Interviewer: Which surface of the target does this binder cover?

Designer: The target is 2-C-methyl-D-erythritol 4-phosphate cytidylyltransferase from Sphingobacteriaceae, and the 90-residue minibinder covers an exposed strand edge and a neighbouring hydrophobic patch ringed by charges. All the structures here are predictions, and every binding outcome is inferred from them, never measured.

Interviewer: The target sequence is MKNYVIILAGGSGNRFQGDLPKQFSLLDSRPVLMHTISAYQNSTISPDIILVMNKNYFGYWDELCRQYNFRTPYIIVEGGKERFYSVKQGLNEIIDDGIVGIHDGVRPFVTDKLIIDAFLTAKNKGNAVPAVTAINTIRQSLDSKSSIALDRNTIHVVQNPQVFRVEEIRKAYKQLYDPLFTDDATVAEKYGININLIEGDRRNIKITHPLDLAIAHSILEYNQKTSLA

The binder starts as MLVYLRREGDEWVLILRRDDDDDDGYEVTYVIRFTKSEVEELLRRLRNYREVEDGDYIYISKKNEDLSDEELALRVKRFAYERLRKRRER

Modelled complex:
Amino acid sequence: MKNYVIILAGGSGNRFQGDLPKQFSLLDSRPVLMHTISAYQNSTISPDIILVMNKNYFGYWDELCRQYNFRTPYIIVEGGKERFYSVKQGLNEIIDDGIVGIHDGVRPFVTDKLIIDAFLTAKNKGNAVPAVTAINTIRQSLDSKSSIALDRNTIHVVQNPQVFRVEEIRKAYKQLYDPLFTDDATVAEKYGININLIEGDRRNIKITHPLDLAIAHSILEYNQKTSLA
Amino acid sequence: MLVYLRREGDEWVLILRRDDDDDDGYEVTYVIRFTKSEVEELLRRLRNYREVEDGDYIYISKKNEDLSDEELALRVKRFAYERLRKRRER
């Protein structure tokens, strides 16, 4: 059985400081994306790596790889207009049945333990979606003037990798695009696949704002001192 | 569908340009840095296809309607994954 990871390095969105896409920001003097790719290269699962990236950044990424002597072998695929199409394009490059994880390039702190747990659960049960329970009180808006508190112990904040059997998730991605498809579990669930939540890791943050880089540096330092996995 | 090799110094990358019914198509690049001998092996496996050298490029296409773009893509991908996995194990 073959193991794959699709790493999404798309996102030319304006959710970050205006110079470069967030996956190219430096964490401990290396691009965030290189940390994420290296986490999978060095993992026990050691999956085949499919990188999906906006074609406009292929040249810049190639230059970064030369600058940092980054020689990890991978497949790079042009990204689509929406996350949905970028994942679909990555899935099209898988030739053998197996297990595929789908992972944002700006989540550099995934641990080997989480990768193992996710891939084994997907092999045994069909899929695995890591999540952590909400830390803060969550309220649901009912209309413009009212809201209701939700039980945060029942609210799970999903993370990556979201891991599936290739044959099942590929079928789910043949559906027509829907703006409500905000993650892979939602695409699979709409297709009728039951989602298996697994325990996530609070350190497995997504870097989306400049403050997240400061937090990321602290997480890196913490991991180095305590050897947490 | 377009399949080609692009020379980058002493090494080569393999590119596949796909067509998609919903989009204008998209590009796949196999960043494995094939040696010249690996390129020669790929071309030998694809001897039933047309190859055209043009400077730093080698283009691969079907010779006739009896050959399939889908089969070409599959052979190219299997070769690429084979080499990608060998590199990773070092």
């Amino acid at each position: 059985m073959k193991n794959y990871v699709i790493i999404l390095a798309g996102g030319s969105g304006n959710r970050f400081q205006g110079d470069l896409p967030k996956q190219f920001s430096l964490l401990d003097s290396r691009p965030v994306l290189m940390h994420t790719i290296s986490a999978y290269q060095n993992s026990t699962i050691s999956p085949d790596i499919i990188l999906v990236m906006n074609k406009n950044y292929f040249g810049y990424w190639d230059e970064l790889c030369r600058q940092y002597n980054f020689r990890t072998p991978y497949i790079i695929v042009e990204g689509g207009k929406e996350r949905f199409y970028s994942v679909k394009q990555g899935l099209n490059e898988i030739i053998d049945d197996g297990i595929v994880g789908i992972h944002d390039g700006v989540r550099p702190f995934v641990t080997d333990k989480l990768i193992i747990d996710a891939f084994l659960t997907a092999k045994n049960k069909g899929n695995a979606v890591p999540a952590v329970t909400a830390i803060n009180t969550i309220r649901q808006s009912l209309d413009s003037k009212s809201s209701i508190a939700l039980d945060r112990n029942t609210i799970h904040v999903v993370q990556n990798p979201q891991v599936f059997r290739v044959e099942e998730i590929r079928k789910a991605y043949k559906q027509l695009y829907d703006p409500l498809f905000t993650d892979d579990a939602t695409v699979a669930e709409k297709y009728g696949i039951n989602i298996n939540l697994i325990e996530g890791d609070r350190r497995n943050i997504k870097i989306t704002h400049p403050l997240d880089l400061a937090i990321a540096h602290s997480i890196l330092e913490y991991n180095q001192k305590t050897s947490l996995a | 569908m377009l399949v080609y090799l692009r020379r980058e110094g002493d090494e080569w990358v393999l590119i596949l340009r796909r067509d998609d019914d919903d989009d204008d198509g998209y590009e796949v690049t196999y960043v494995i840095r094939f040696t010249k001998s690996e390129v020669e092996e790929l071309l030998r496996r694809l001897r039933n296809y047309r190859e055209v050298e043009d400077g730093d490029y080698i283009y691969i296409s079907k010779k006739n309607e009896d050959l399939s773009d889908e089969e070409l893509a599959l052979r190219v991908k299997r070769f690429a994954y084979e080499r990608l996995r060998k590199r990773r194990e070092r």

How do they meet?

Designer: The binder's third strand and the loop after it pair with the target's backbone at Y74, I76 and E78. Its second helix lies across target D48, I75 and I95. We compare each variant with the parent sequence, the best design up to that point.

Interviewer: Does T29Q increase binding, decrease it or leave it unchanged?

Designer: Predicted binding increases, so this becomes the parent sequence. Position 29, in the third strand, keeps its backbone pairing with target I76, and the longer glutamine also reaches target F58, plausibly covering more hydrophobic surface. Binder R85 gains a salt bridge to target D96 as well.

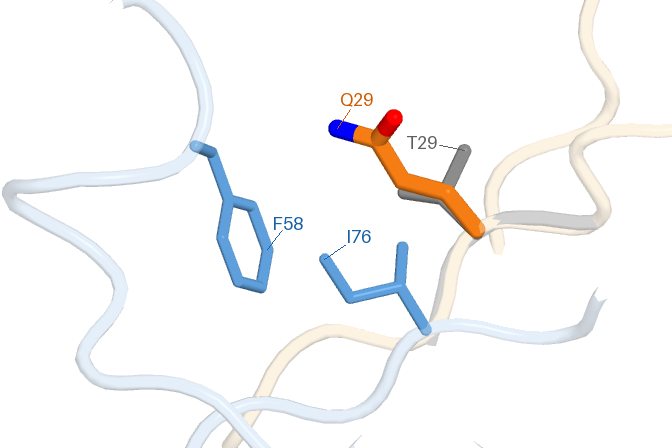
T29Q beside target F58 and I76, with the old side chain gray, the new one orange and target residues blue. The close-ups each come from a single predicted structure, whose polar contacts are dashed; the text goes by what most predictions agree on, which may be fewer bonds.

Interviewer: Does E27D/V28A/R88N help or hurt?

Designer: It is predicted to hurt badly. In the strand, D27 keeps the salt bridge to target K55 but loses backbone pairing with target E78, and A28 gives up contact with target V77 and E93. In the helix, N88 loses arginine's bonds to target S46 and D48. Any of these could contribute.

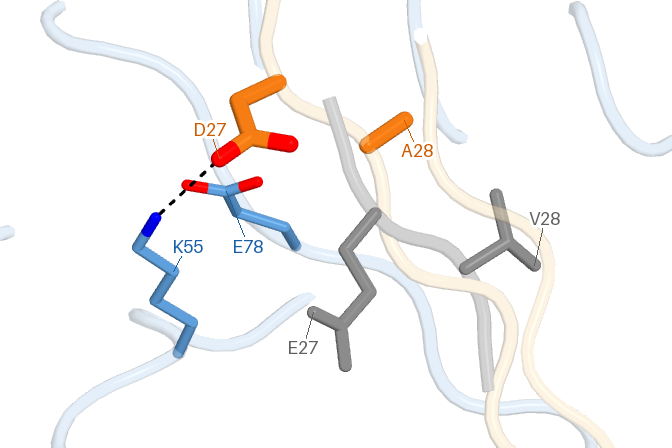
E27D and V28A near target K55 and E78, with the old binder laid onto the new pose.

Interviewer: How does E11A/Y26A/Y81K affect the favourability of binding?

Designer: It goes down sharply in the prediction. A11, in the second strand, loses a salt bridge to target R71. A26 only grazes target V77, E78 and Q89, where tyrosine rested. In the helix, K81 pairs with target D96 but abandons target Y4, D48 and I75. Removing the aromatic rings probably costs much, though their shares cannot be separated.

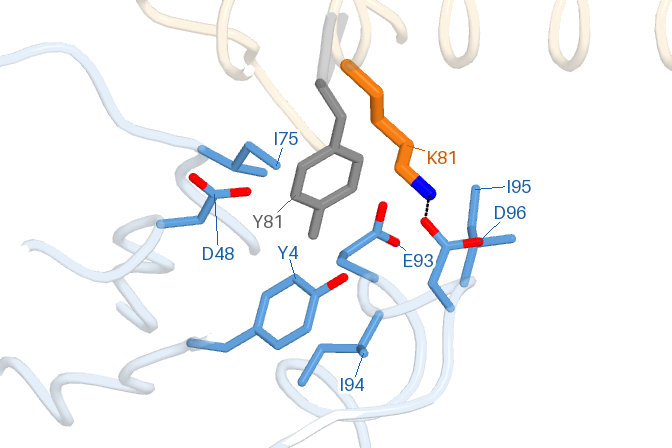
Y81K with target Y4, D48, I75, E93, I94, I95 and D96.

Interviewer: Good or bad for binding: V28A/V31N/R33V?

Designer: Bad, as modelled. A28 retains target V77 but loses target E93. In the loop, N31 adds hydrogen bonds to target T72 and Y74, while V33 loses arginine's hold on the backbone of target F70. The losses at 28 and 33 may outweigh the new bonds.

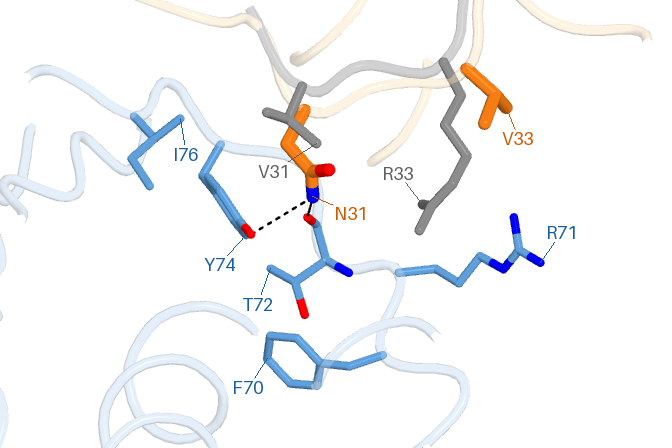
V31N and R33V with target F70, R71, T72, Y74 and I76.

Interviewer: How would you classify the effect of Y30D?

Designer: As a large predicted decrease. Binder Y30 lies against target I75, and with aspartate there the binder cannot be placed reliably. I suspect a negative charge is costly beside that hydrophobic side chain, but no dependable contacts are available to confirm it.

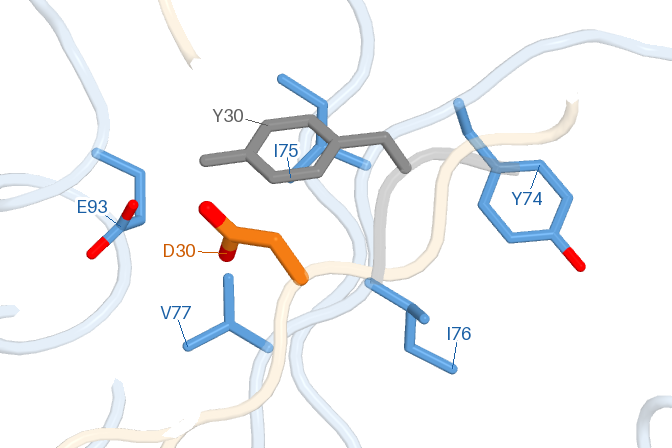
Y30D laid onto the earlier design's pose, with target Y74, I75, I76, V77 and E93.

Interviewer: Does I32A help or hurt?

Designer: Neither, with predicted binding about the same. This loop isoleucine only brushes target P73 and Y74, and alanine still brushes P73, so there seems little to lose. The parent sequence stays.

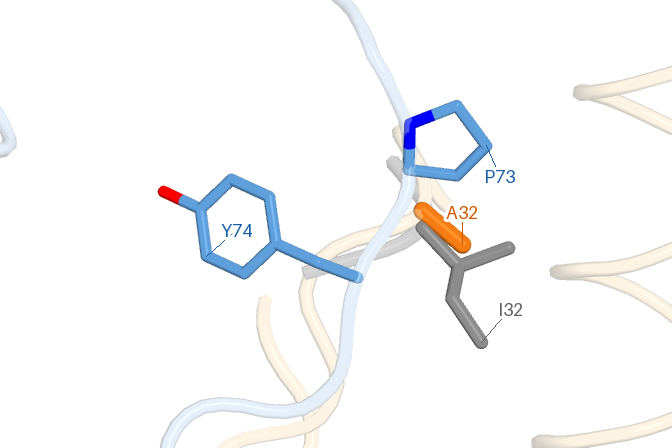
I32A beside target P73 and Y74.

Interviewer: What does E27K do to the favourability of binding?

Designer: The computed favourability falls steeply. Position 27 still pairs with the backbone of target E78, but loses target K55 and F58, and neighbouring binder Y26 loses part of its grip. Placing a positive charge near target K55 is the likely problem.

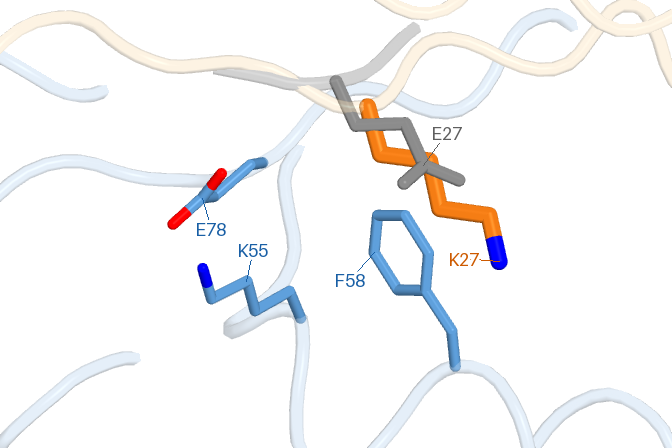
E27K with target K55, F58 and E78.

Interviewer: Is Y26H good or bad?

Designer: It is predicted to be bad. Histidine still touches target E78 and hydrogen-bonds to target Q89, but loses contact with target V77 and the tyrosine's hydrogen bonds to target N92 and E93. The smaller ring apparently cannot span this site.

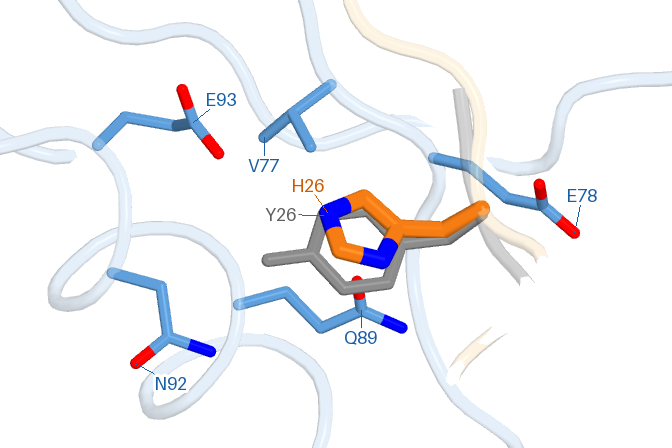
Y26H with target V77, E78, Q89, N92 and E93.

Interviewer: Does binding increase, decrease or hold with Q29N/R33E/L84N?

Designer: It is expected to decrease. N29 bonds to target E93 instead of meeting target F58 and I76, and binder V31 loses its pairing with target Y74. E33 forms a salt bridge to target R71 but sits near negatively charged target D62. In the helix, N84 trades target D48 and Y74 for P73. Disrupted strand pairing is one plausible cause.

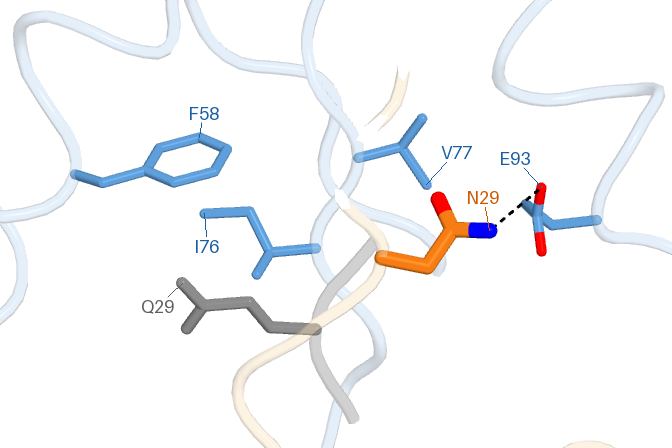
Q29N with target F58, I76, V77 and E93.

Interviewer: Does K77R hurt or help?

Designer: Neither, by prediction. This helix position keeps its salt bridge to target E93, its hydrogen bond to the backbone of target N92 and its contact with target I95. Arginine seems to do lysine's job, and the swap is not kept.

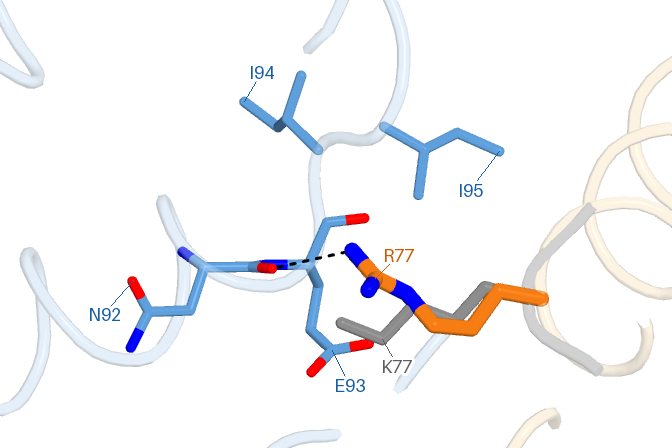
K77R with target N92, E93, I94 and I95.

Interviewer: How favourable is binding after R18L/V31Y/Y81Q?

Designer: Far less favourable in the model. L18, in the second strand, loses the salt bridge to target E93. Y31 touches target D62 and Y74 but no longer pairs with Y74's backbone. Q81 retains only target I95. This again suggests that 81 needs its ring, though the other swaps share the suspicion.

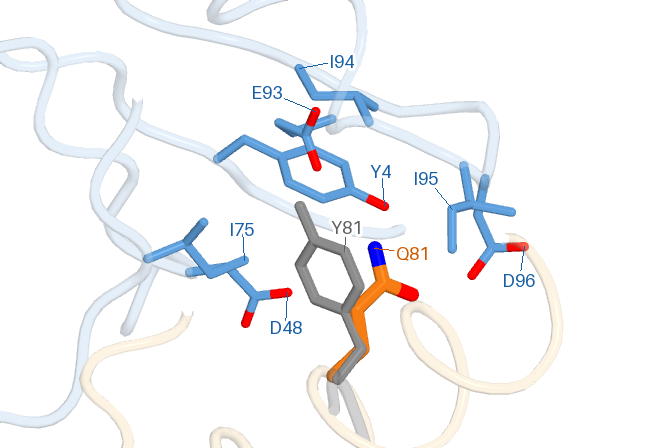
Y81Q with target Y4, D48, I75, E93, I94, I95 and D96.

Interviewer: Good or bad: Y30A/V31N/K77L?

Designer: Very good, as predicted, and it becomes the parent sequence. A30 only skims target Y74 and I75. N31 keeps the backbone pairing, adds hydrogen bonds to the backbone of target T72 and Y74, and touches target P73. L77 gives up lysine's polar bonds but lies against target E93 and I95, a reasonable setting for leucine. Binder R17 also gains a salt bridge to target E78.

No single swap can take the credit, and V31N also appears in an earlier variant that fares worse. Since the ring at 30 is dispensable here, Y30D's trouble more likely comes from aspartate itself.

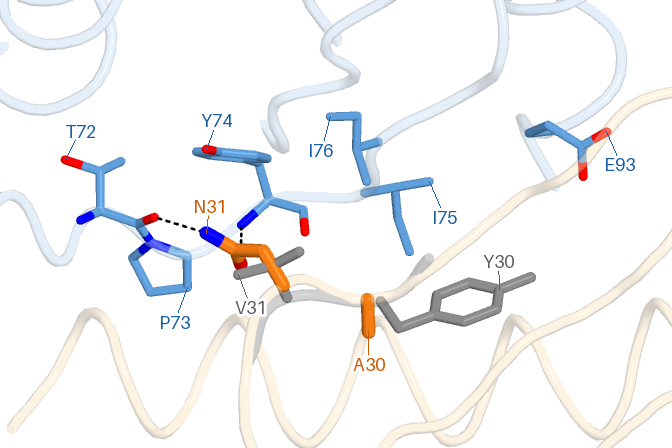
V31N and Y30A with target T72, P73, Y74, I75, I76 and E93.

Interviewer: Is binding increased, decreased or unchanged by Y26G?

Designer: Greatly decreased, in the prediction. Glycine loses the hydrogen bonds to target N92 and E93 and hardly meets target E78 and Q89. New salt bridges elsewhere, including binder D23 to target K88, apparently cannot replace the tyrosine.

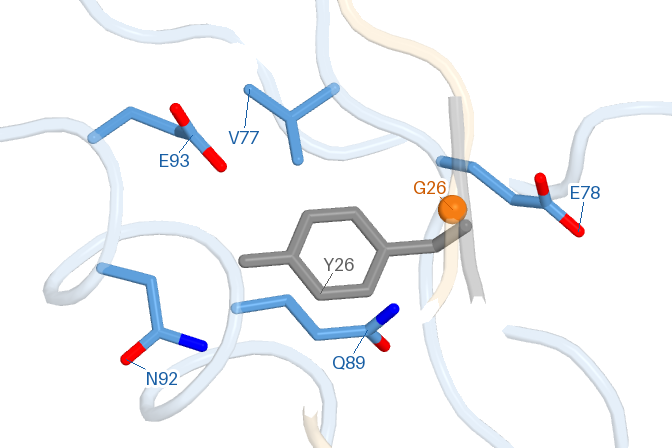
Y26G with target V77, E78, Q89, N92 and E93.

Interviewer: Does E27L help or hurt?

Designer: It is predicted to do neither, so the parent sequence stays. Leucine loses the salt bridge to target K55 but preserves the backbone hydrogen bonds to target E78. The salt bridge therefore looks optional here, which fits repulsion as the explanation for E27K.

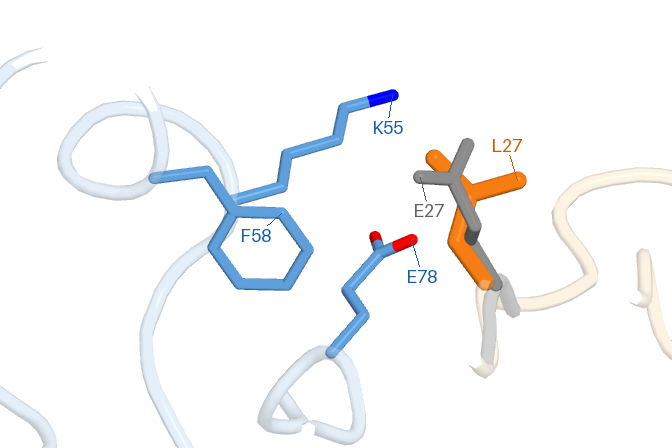
E27L with target K55, F58 and E78.

Interviewer: What happens to favourability with D24E/E27L/L84F?

Designer: It is computed to go down. E24, in a loop, gains a salt bridge to target K81, L27 behaves as before, and F84 touches the same target P73, Y74 and I75 as leucine. Binder R87 loses target P73 and binder R88 its bond to target S46, perhaps through crowding by phenylalanine. With E27L neutral alone, suspicion falls on the other swaps, but the contacts don't settle it.

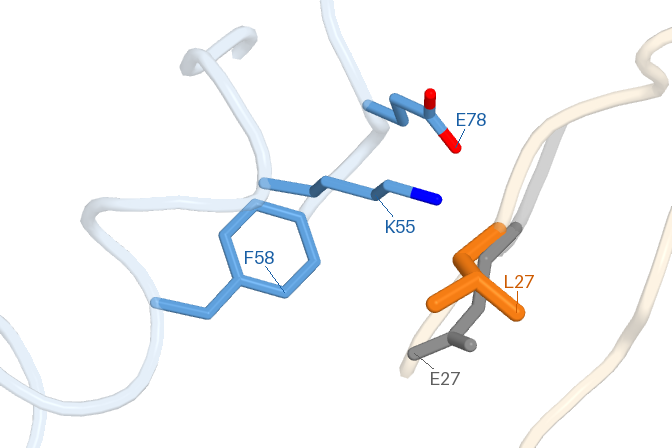
E27L in this combination, with target K55, F58 and E78.

Interviewer: Is Y26W/L77I/R85N good or bad?

Designer: Bad, by prediction. W26 still hydrogen-bonds to target E93 but loses contact with target V77 and the bond to target N92. I77 retains only target I95, and N85, in the helix, loses the salt bridge to target D48. Each gives something up, so the cost may be shared.

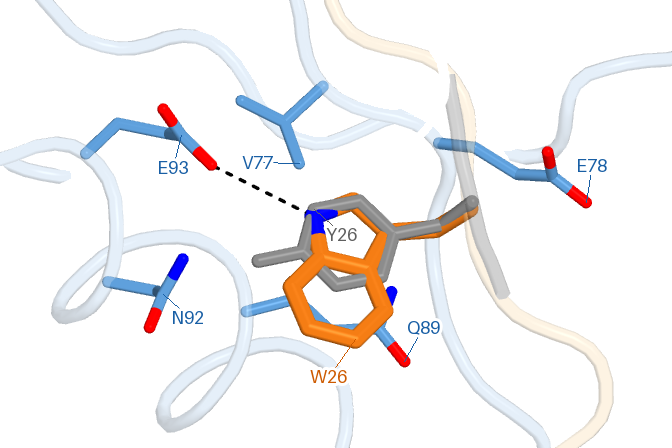
Y26W with target V77, E78, Q89, N92 and E93.

Interviewer: Which design comes out best overall?

Designer: The one carrying T29Q/Y30A/V31N/K77L. It has a confidently modelled interface and is predicted to bind far better than the start.

Its sequence is MLVYLRREGDEWVLILRRDDDDDDGYEVQANIRFTKSEVEELLRRLRNYREVEDGDYIYISKKNEDLSDEELALRVLRFAYERLRKRRER

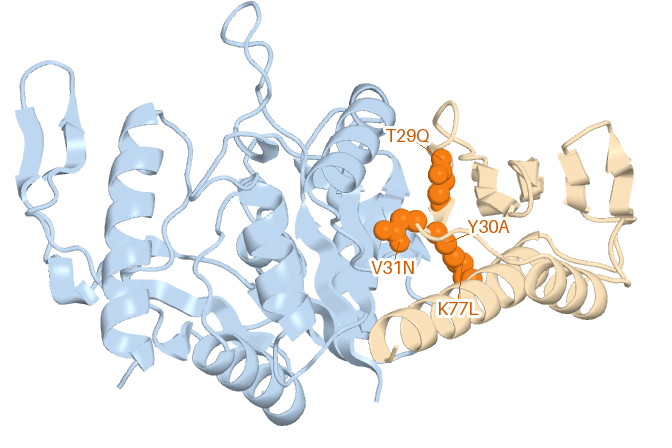
The whole final complex, with the target pale blue, the binder pale orange and side chains that differ from the start as orange spheres.

Interviewer: What does this target want from a binder?

Designer: The predictions favor unbroken backbone pairing from binder positions 27, 29 and 31 to target E78, I76 and Y74. They favor tyrosine at 26, combining ring contact with hydrogen bonds to target N92 and E93, and glutamine at 29. Alanine at 30, asparagine at 31 and leucine at 77 are favored as a set.

From combined swaps, they more tentatively favor keeping V28 against target V77, Y81 over target Y4, I75 and I95, L84 near target P73, and arginines at 18, 85 and 88 for the polar rim. Position 27 accepts glutamate or leucine, and 32 tolerates alanine in the background tried. They disfavor shrinking Y26, placing lysine at 27 near target K55, and putting aspartate at 30 beside target I75.